Engineer: The target is the flagellar protein FliT from Chitinibacter, and the binder is a nanobody.

Target: MAVFEQTIAAHCALQQQLEYTLTLARTEQWDELHERVPALVAQMQSLPVALGGLNPAQQQQLAVCIQRTDELIQALQPVLQNWQTELARLLSNLNTEQKVHNAYQVRF

Starting design: QVQLQESGGGLVQAGGSLRLSCAVSGILNFLNTIYWYRQAPGKQRELVAIIIPLGGTGYADSAKGRFTISRDNTKNTVYLQMDNLKPEDTAVYYCNAVARGVNYWGQGTQVTVSS

Here is the predicted structure of the unmutated complex.
Amino acid sequence: MAVFEQTIAAHCALQQQLEYTLTLARTEQWDELHERVPALVAQMQSLPVALGGLNPAQQQQLAVCIQRTDELIQALQPVLQNWQTELARLLSNLNTEQKVHNAYQVRF
Amino acid sequence: QVQLQESGGGLVQAGGSLRLSCAVSGILNFLNTIYWYRQAPGKQRELVAIIIPLGGTGYADSAKGRFTISRDNTKNTVYLQMDNLKPEDTAVYYCNAVARGVNYWGQGTQVTVSS
């Protein structure tokens, strides 16, 4: 119950952030977009996925929610490719370029 | 072209381990959620494990504590490590993804656990 609602809420919150980030790309607000990417990646990496105790209807609801999240992440793919290059450059002084590429791991 | 292809199934004694692989290709990539399902004879297909983009994971109650899903993005492969296998784990195991509104299923790999 609480865990299922928390999982759905976390996906919904991420979807809102993804939609806003896409809007920044469409309106060419690149500076703000670049400032948001690290937090967005962290949010994606920490996204809960709880399957225990779910009935079939809840599993279906979760699957639909996940599909929407995946679609939004895929829509950001061209944007993330450009940002991946810039983020790696900003962090390269500490030899962290490989960690950044692995964290985003986008193959275009 | 095949988008998902499972391998690594086989016959194993109870208590043993197997590692299944799901090779991901075509329009599917690192940014797709990958599901593992299984279907035993005469039973409904059931969700076993899920891995979302960037690595969050979830497990059904029957798998928790014994199975581990992981992803190697450099090889575009998702793994299901299955430990302490029981006869009840005998099933065909499928990987699955949904992309652009289309469901993709692998062909399945048979796992048989003898008592």

How does it sit?

Analyst: Mostly against helices. Numbering each chain sequentially, binder T33 in CDR1 hydrogen-bonds to target D70, while V98 in CDR3 rests on target Q67. CDR2 covers target M44, I73 and the loop from L47 to L51. Every structure and outcome here comes from prediction, with nothing measured in an assay.

Engineer: With that as the reference, take I to R at position 50. This CDR2 isoleucine touches target V49 and L51.

Analyst: Computed binding drops sharply, and no reliable pose emerges. A long, charged side chain probably suits this hydrophobic patch badly.

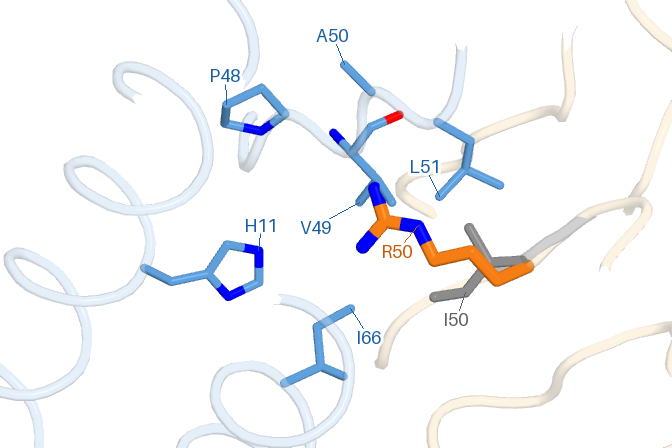
I to R at position 50, overlaid on the reference pose near target V49 and L51, with the old side chain gray, the new orange and the target blue. Each close-up shows one of several predicted models, with close polar atoms joined by dashes; a bond that most other predictions lack is treated as absent in the text.

Engineer: What about T to N at position 33, P to F at 53 and V to R at 98? The old residues touch target I66 and D70, D70 and I73, and Q67, respectively.

Analyst: That variant is a much poorer predicted binder. Its placement is uncertain, and no single mutation can be blamed.

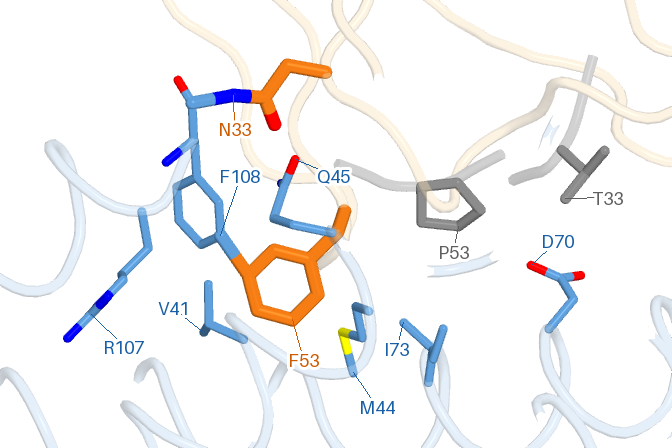
P to F at 53 and T to N at 33, near target M44, D70 and I73.

Engineer: Take L to E at position 54 and V to N at 98. The leucine lies against target M44 and Q45, the valine against Q67.

Analyst: Computed binding falls steeply, without a dependable pose. Both mutations replace nonpolar packing surfaces with polar groups, which may be the cost.

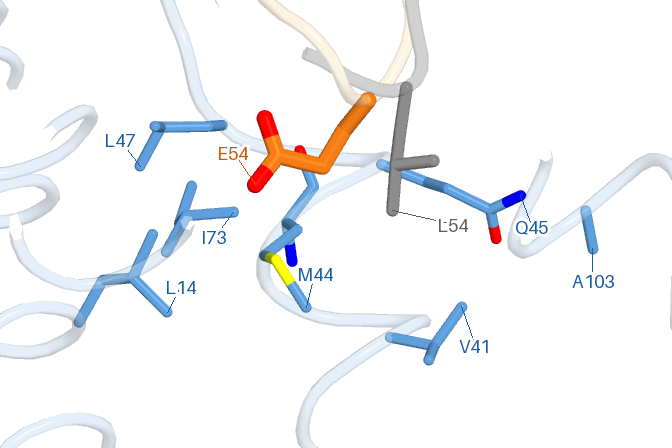
L to E at 54, overlaid on the reference pose near target M44 and Q45.

Engineer: And N to R at position 32, T to S at 33 and P to F at 53? N32 grazes target D70 and Q74, T33 bonds to D70, and P53 touches D70 and I73.

Analyst: This is a better predicted binder and becomes the reference. R32 forms a salt bridge with target E71, S33 keeps the D70 hydrogen bonds, and F53 reaches target M44, I73 and F108. Charge pairing and extra nonpolar burial could both contribute.

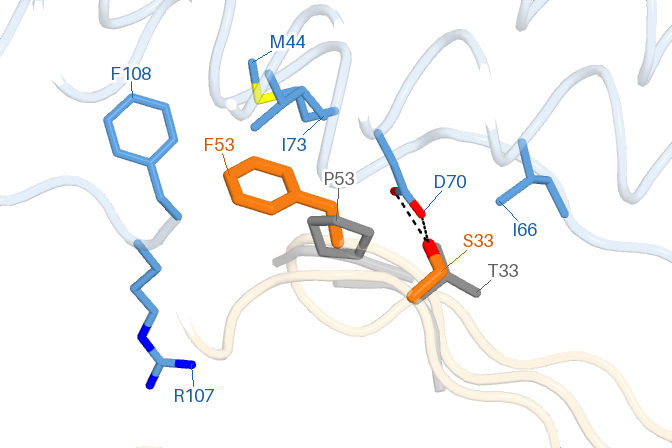
P to F at 53 and T to S at 33, with target M44, D70, I73 and F108.

Engineer: Now S to N at position 33, where serine hydrogen-bonds to target D70?

Analyst: Computed binding goes far down, and the model cannot place the binder confidently. Asparagine can also donate hydrogen bonds, so the trouble may be its fit in these particular surroundings.

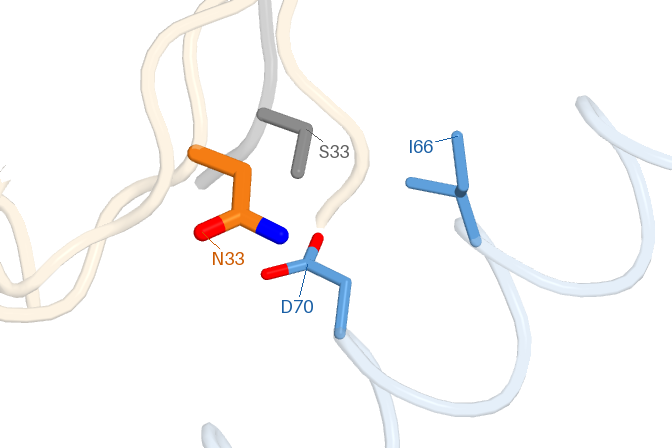
S to N at 33, beside target I66 and D70.

Engineer: Consider I to L at position 50 and F to W at 53. I50 touches target V49, L51 and I66, and F53 touches M44, I73 and F108.

Analyst: Computed binding is essentially unchanged, so the reference stays. L50 keeps the same partners. W53 spreads to target H11, L14 and L47, among others, and bonds to the M44 backbone, but broader contact brings no net gain.

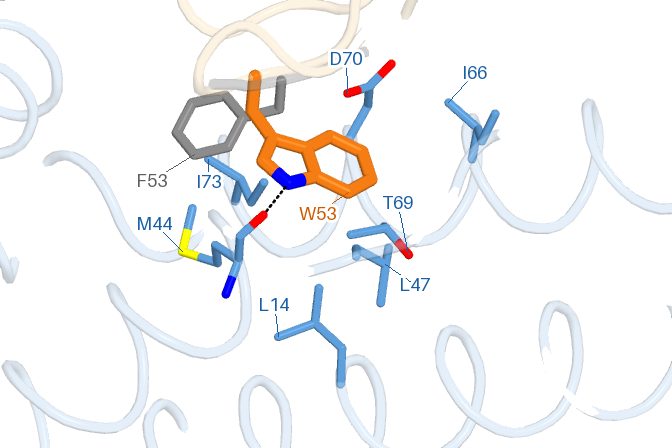
F to W at 53, among target L14, M44, L47 and I73.

Engineer: How about R to S at position 32, S to D at 33 and G to E at 56? R32 pairs with target E71, S33 bonds to D70, and CDR2's G56 brushes V49.

Analyst: The result is a far poorer predicted binder with no trustworthy pose. Removing a positive charge and adding a negative one near target D70 and E71 plausibly causes repulsion, though the glutamate could also matter.

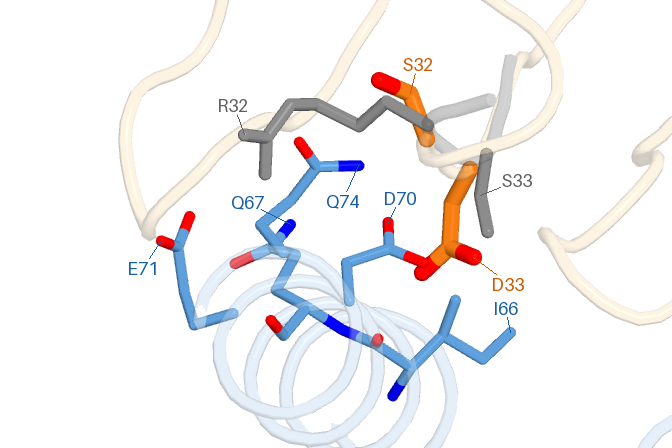
S to D at 33 and R to S at 32, overlaid on the reference pose near target D70 and E71.

Engineer: Take S to A at position 33 and I to V at 52. The serine bonds to target D70, and the CDR2 isoleucine touches target L47, V49 and I66.

Analyst: Computed binding goes down. A33 keeps only the backbone hydrogen bond to D70, and V52 reaches only V49. Either loss could be responsible.

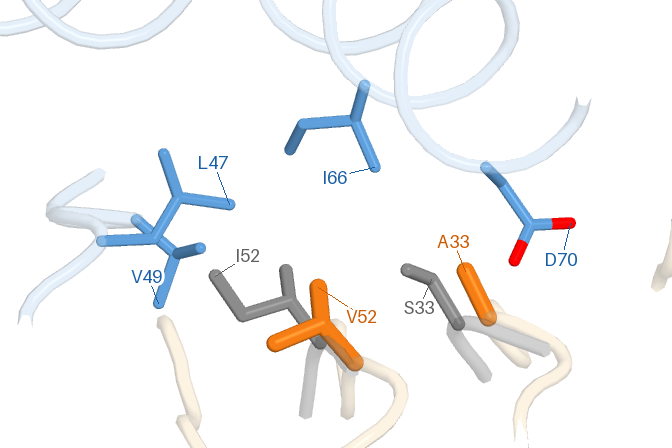
I to V at 52 and S to A at 33, with target L47, V49, I66 and D70.

Engineer: What does V to I at position 98 do, where valine rests on target Q67?

Analyst: It makes a poorer predicted binder. I98 still meets Q67, but the pose shifts and binder R32 loses its bridge to target E71. The cost may lie in that rearrangement.

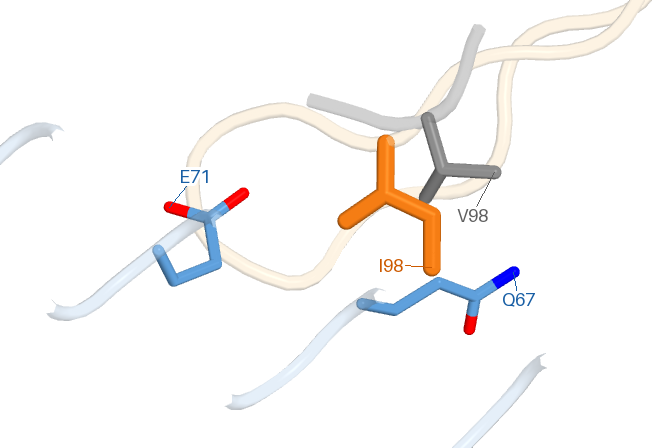
V to I at 98, near target Q67 and E71.

Engineer: And G to R at position 56, where glycine only skims target V49?

Analyst: Computed binding goes up, making this the reference. R56 packs against target Q45 and hydrogen-bonds to the backbone of target M44, Q45 and L47. Carbonyls are exposed where a helix ends, and arginine probably caps them, outweighing some contacts lost at binder Y35 and I50.

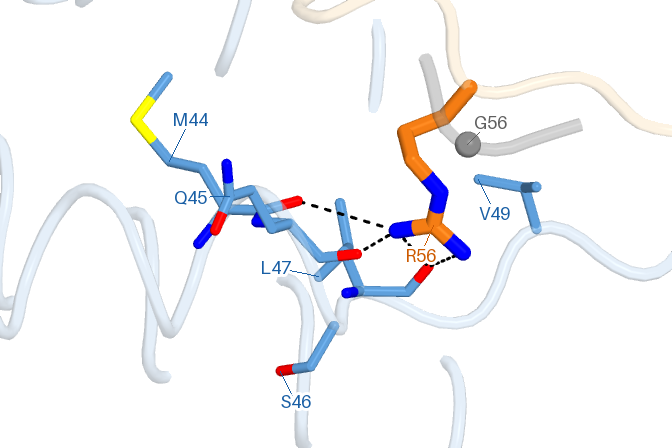
G to R at 56, alongside target M44, Q45 and L47.

Engineer: What of T to I at position 57, a CDR2 residue that hardly meets target V49?

Analyst: The variant is a poorer predicted binder. I57 remains just as peripheral, while binder Y35 trades target A63 for I66 and Q67. These contacts offer no clear explanation.

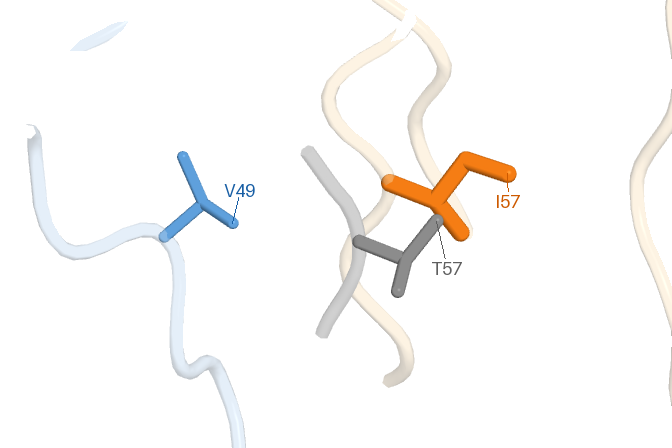
T to I at 57, near target V49.

Engineer: Take I to F at position 52, which currently touches target V49 and I66.

Analyst: Computed binding falls a long way. F52 keeps both partners, but binder R56 loses its bond to the target M44 backbone. The ring may crowd its neighbours, although the visible change is small for such a drop.

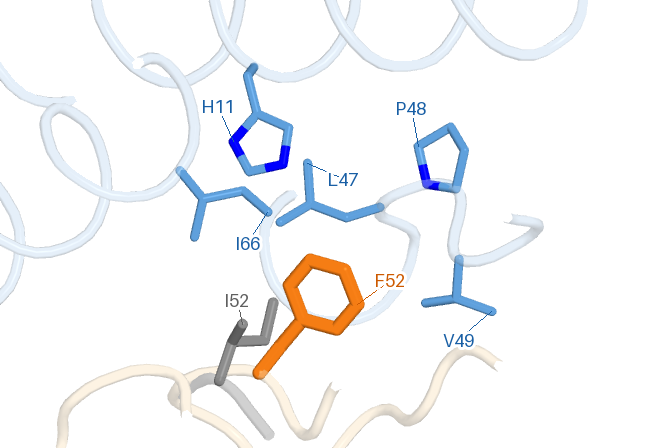
I to F at 52, with target L47, V49 and I66.

Engineer: Suppose S to H at position 33, F to W at 53 and V to Y at 98. S33 bonds to target D70, F53 sits among target L14, M44, L47, T69 and I73, and V98 touches target Q67.

Analyst: Together they give a poorer predicted binder. H33 keeps only its side-chain bond to D70, W53 bonds to the M44 backbone, and Y98 touches just Q67. Three larger side chains may be hard to seat at once.

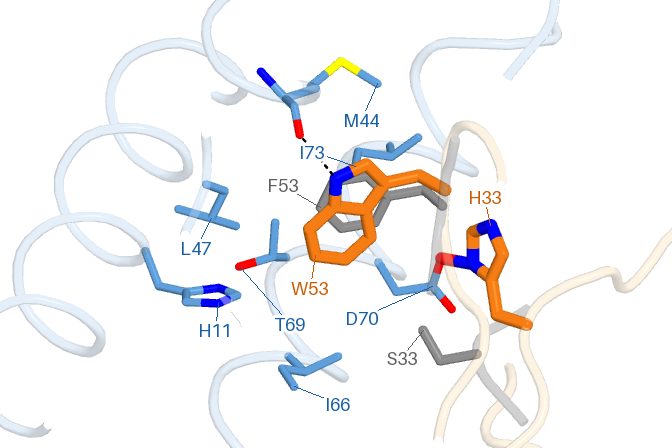
F to W at 53 and S to H at 33, with target M44, I66, D70 and I73.

Engineer: Now I to W at position 50, R to L at 56 and Y to L at 59? I50 touches target L51, R56 bonds to the target backbone, and CDR2's Y59 grazes target L51 and G52.

Analyst: Computed binding plunges, leaving no credible pose. Leucine cannot make arginine's hydrogen bonds and tryptophan may be too bulky, but their effects are not separated.

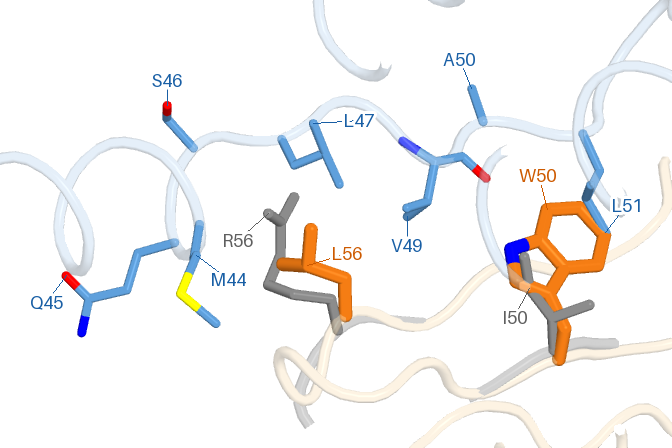
R to L at 56 and I to W at 50, overlaid on the reference pose near target M44, Q45 and L51.

Engineer: What about F to S at position 53 and R to T at 56? The ring lies in the patch around target M44 and I73, and the arginine bonds to the nearby backbone.

Analyst: That is a much poorer predicted binder. S53 only hydrogen-bonds to target D70, and T56 only touches target V49. Giving up both the buried ring and the helix cap is the likely cause.

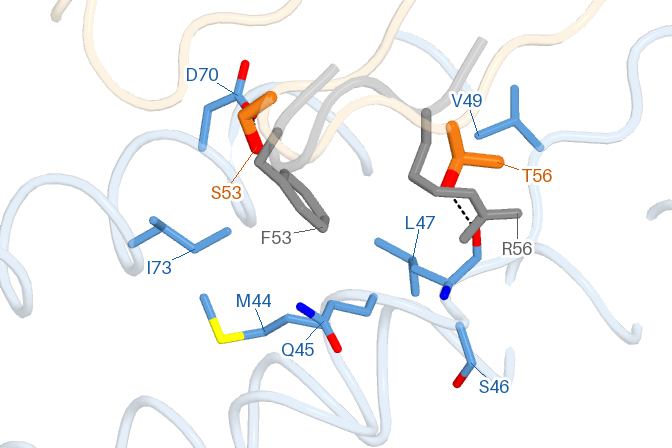
F to S at 53 and R to T at 56, with target M44, V49, D70 and I73.

Engineer: Take N to V at position 29 and L to K at 31, in CDR1. N29 has no consistent partner, and L31 brushes target Q74.

Analyst: Computed binding drops heavily. V29 finds no steady partner either, while K31 gains packing and a backbone bond with Q74. Binder R56 loses its bond to target M44, but the contacts hardly account for so large a fall.

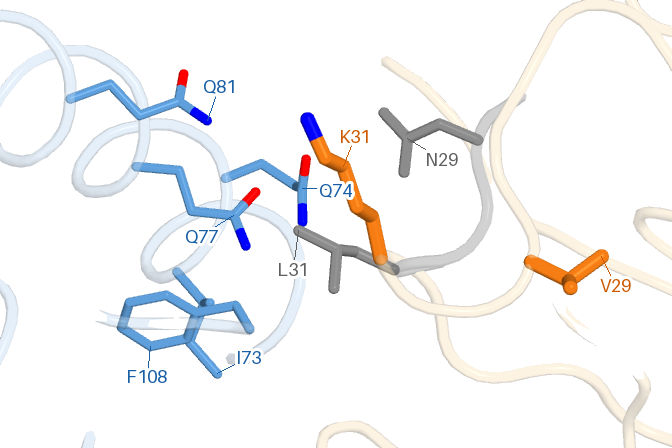
L to K at 31 and N to V at 29, near target I73, Q74 and Q77.

Engineer: And S to N at position 33 with V to Y at 98? Serine bonds to target D70, and valine touches target Q67.

Analyst: This variant is a better predicted binder and becomes the reference. N33 bonds to D70 and packs against target I66, Y98 covers target A63, V64 and Q67, and binder R32 bridges to D70. The same asparagine fares badly without R56 and Y98, so its value appears to depend on context, and neither mutation earns the credit alone.

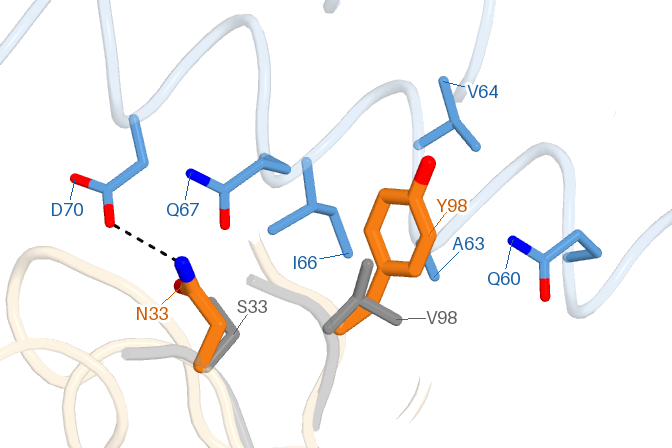
V to Y at 98 and S to N at 33, with the earlier binder overlaid on the variant's pose near target A63, Q67 and D70.

Engineer: Which design comes out best overall?

Analyst: That last one, carrying R32, N33, F53, R56 and Y98. It is a far better predicted binder than the start, with a confidently modelled interface.

Final design: QVQLQESGGGLVQAGGSLRLSCAVSGILNFLRNIYWYRQAPGKQRELVAIIIFLGRTGYADSAKGRFTISRDNTKNTVYLQMDNLKPEDTAVYYCNAYARGVNYWGQGTQVTVSS

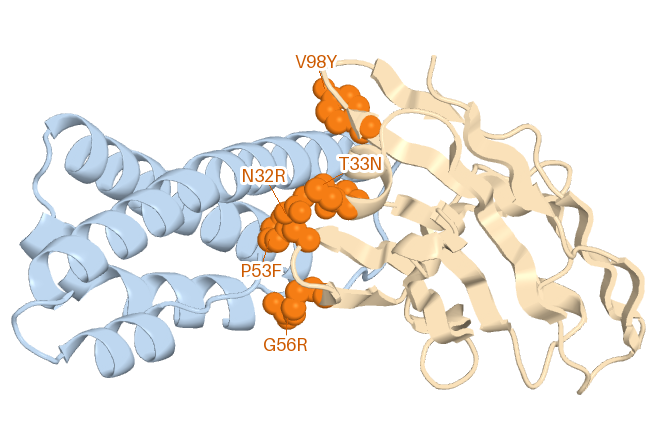
The whole final complex, target pale blue and binder pale orange, with side chains that differ from the start as orange spheres.

Engineer: What does this target want from a binder?

Analyst: The predictions favor arginine at binder position 56, capping the target backbone around M44 to L47, and an aromatic ring at 53, against the patch around target L47, I66 and I73. Near target D70 and E71, they favor a positive residue at 32 and a compact hydrogen-bond donor at 33. Asparagine there succeeds only alongside R56 and Y98, the tyrosine lying across the target helix from A63 to Q67. Positions 50, 52 and 54 do best staying aliphatic, with isoleucine at 52.

They disfavor charge at 50 and a ring at 52, along with combinations that put acid near target D70 or strip out the ring at 53 and the arginine at 56. Extra contacts alone do not ensure better computed binding.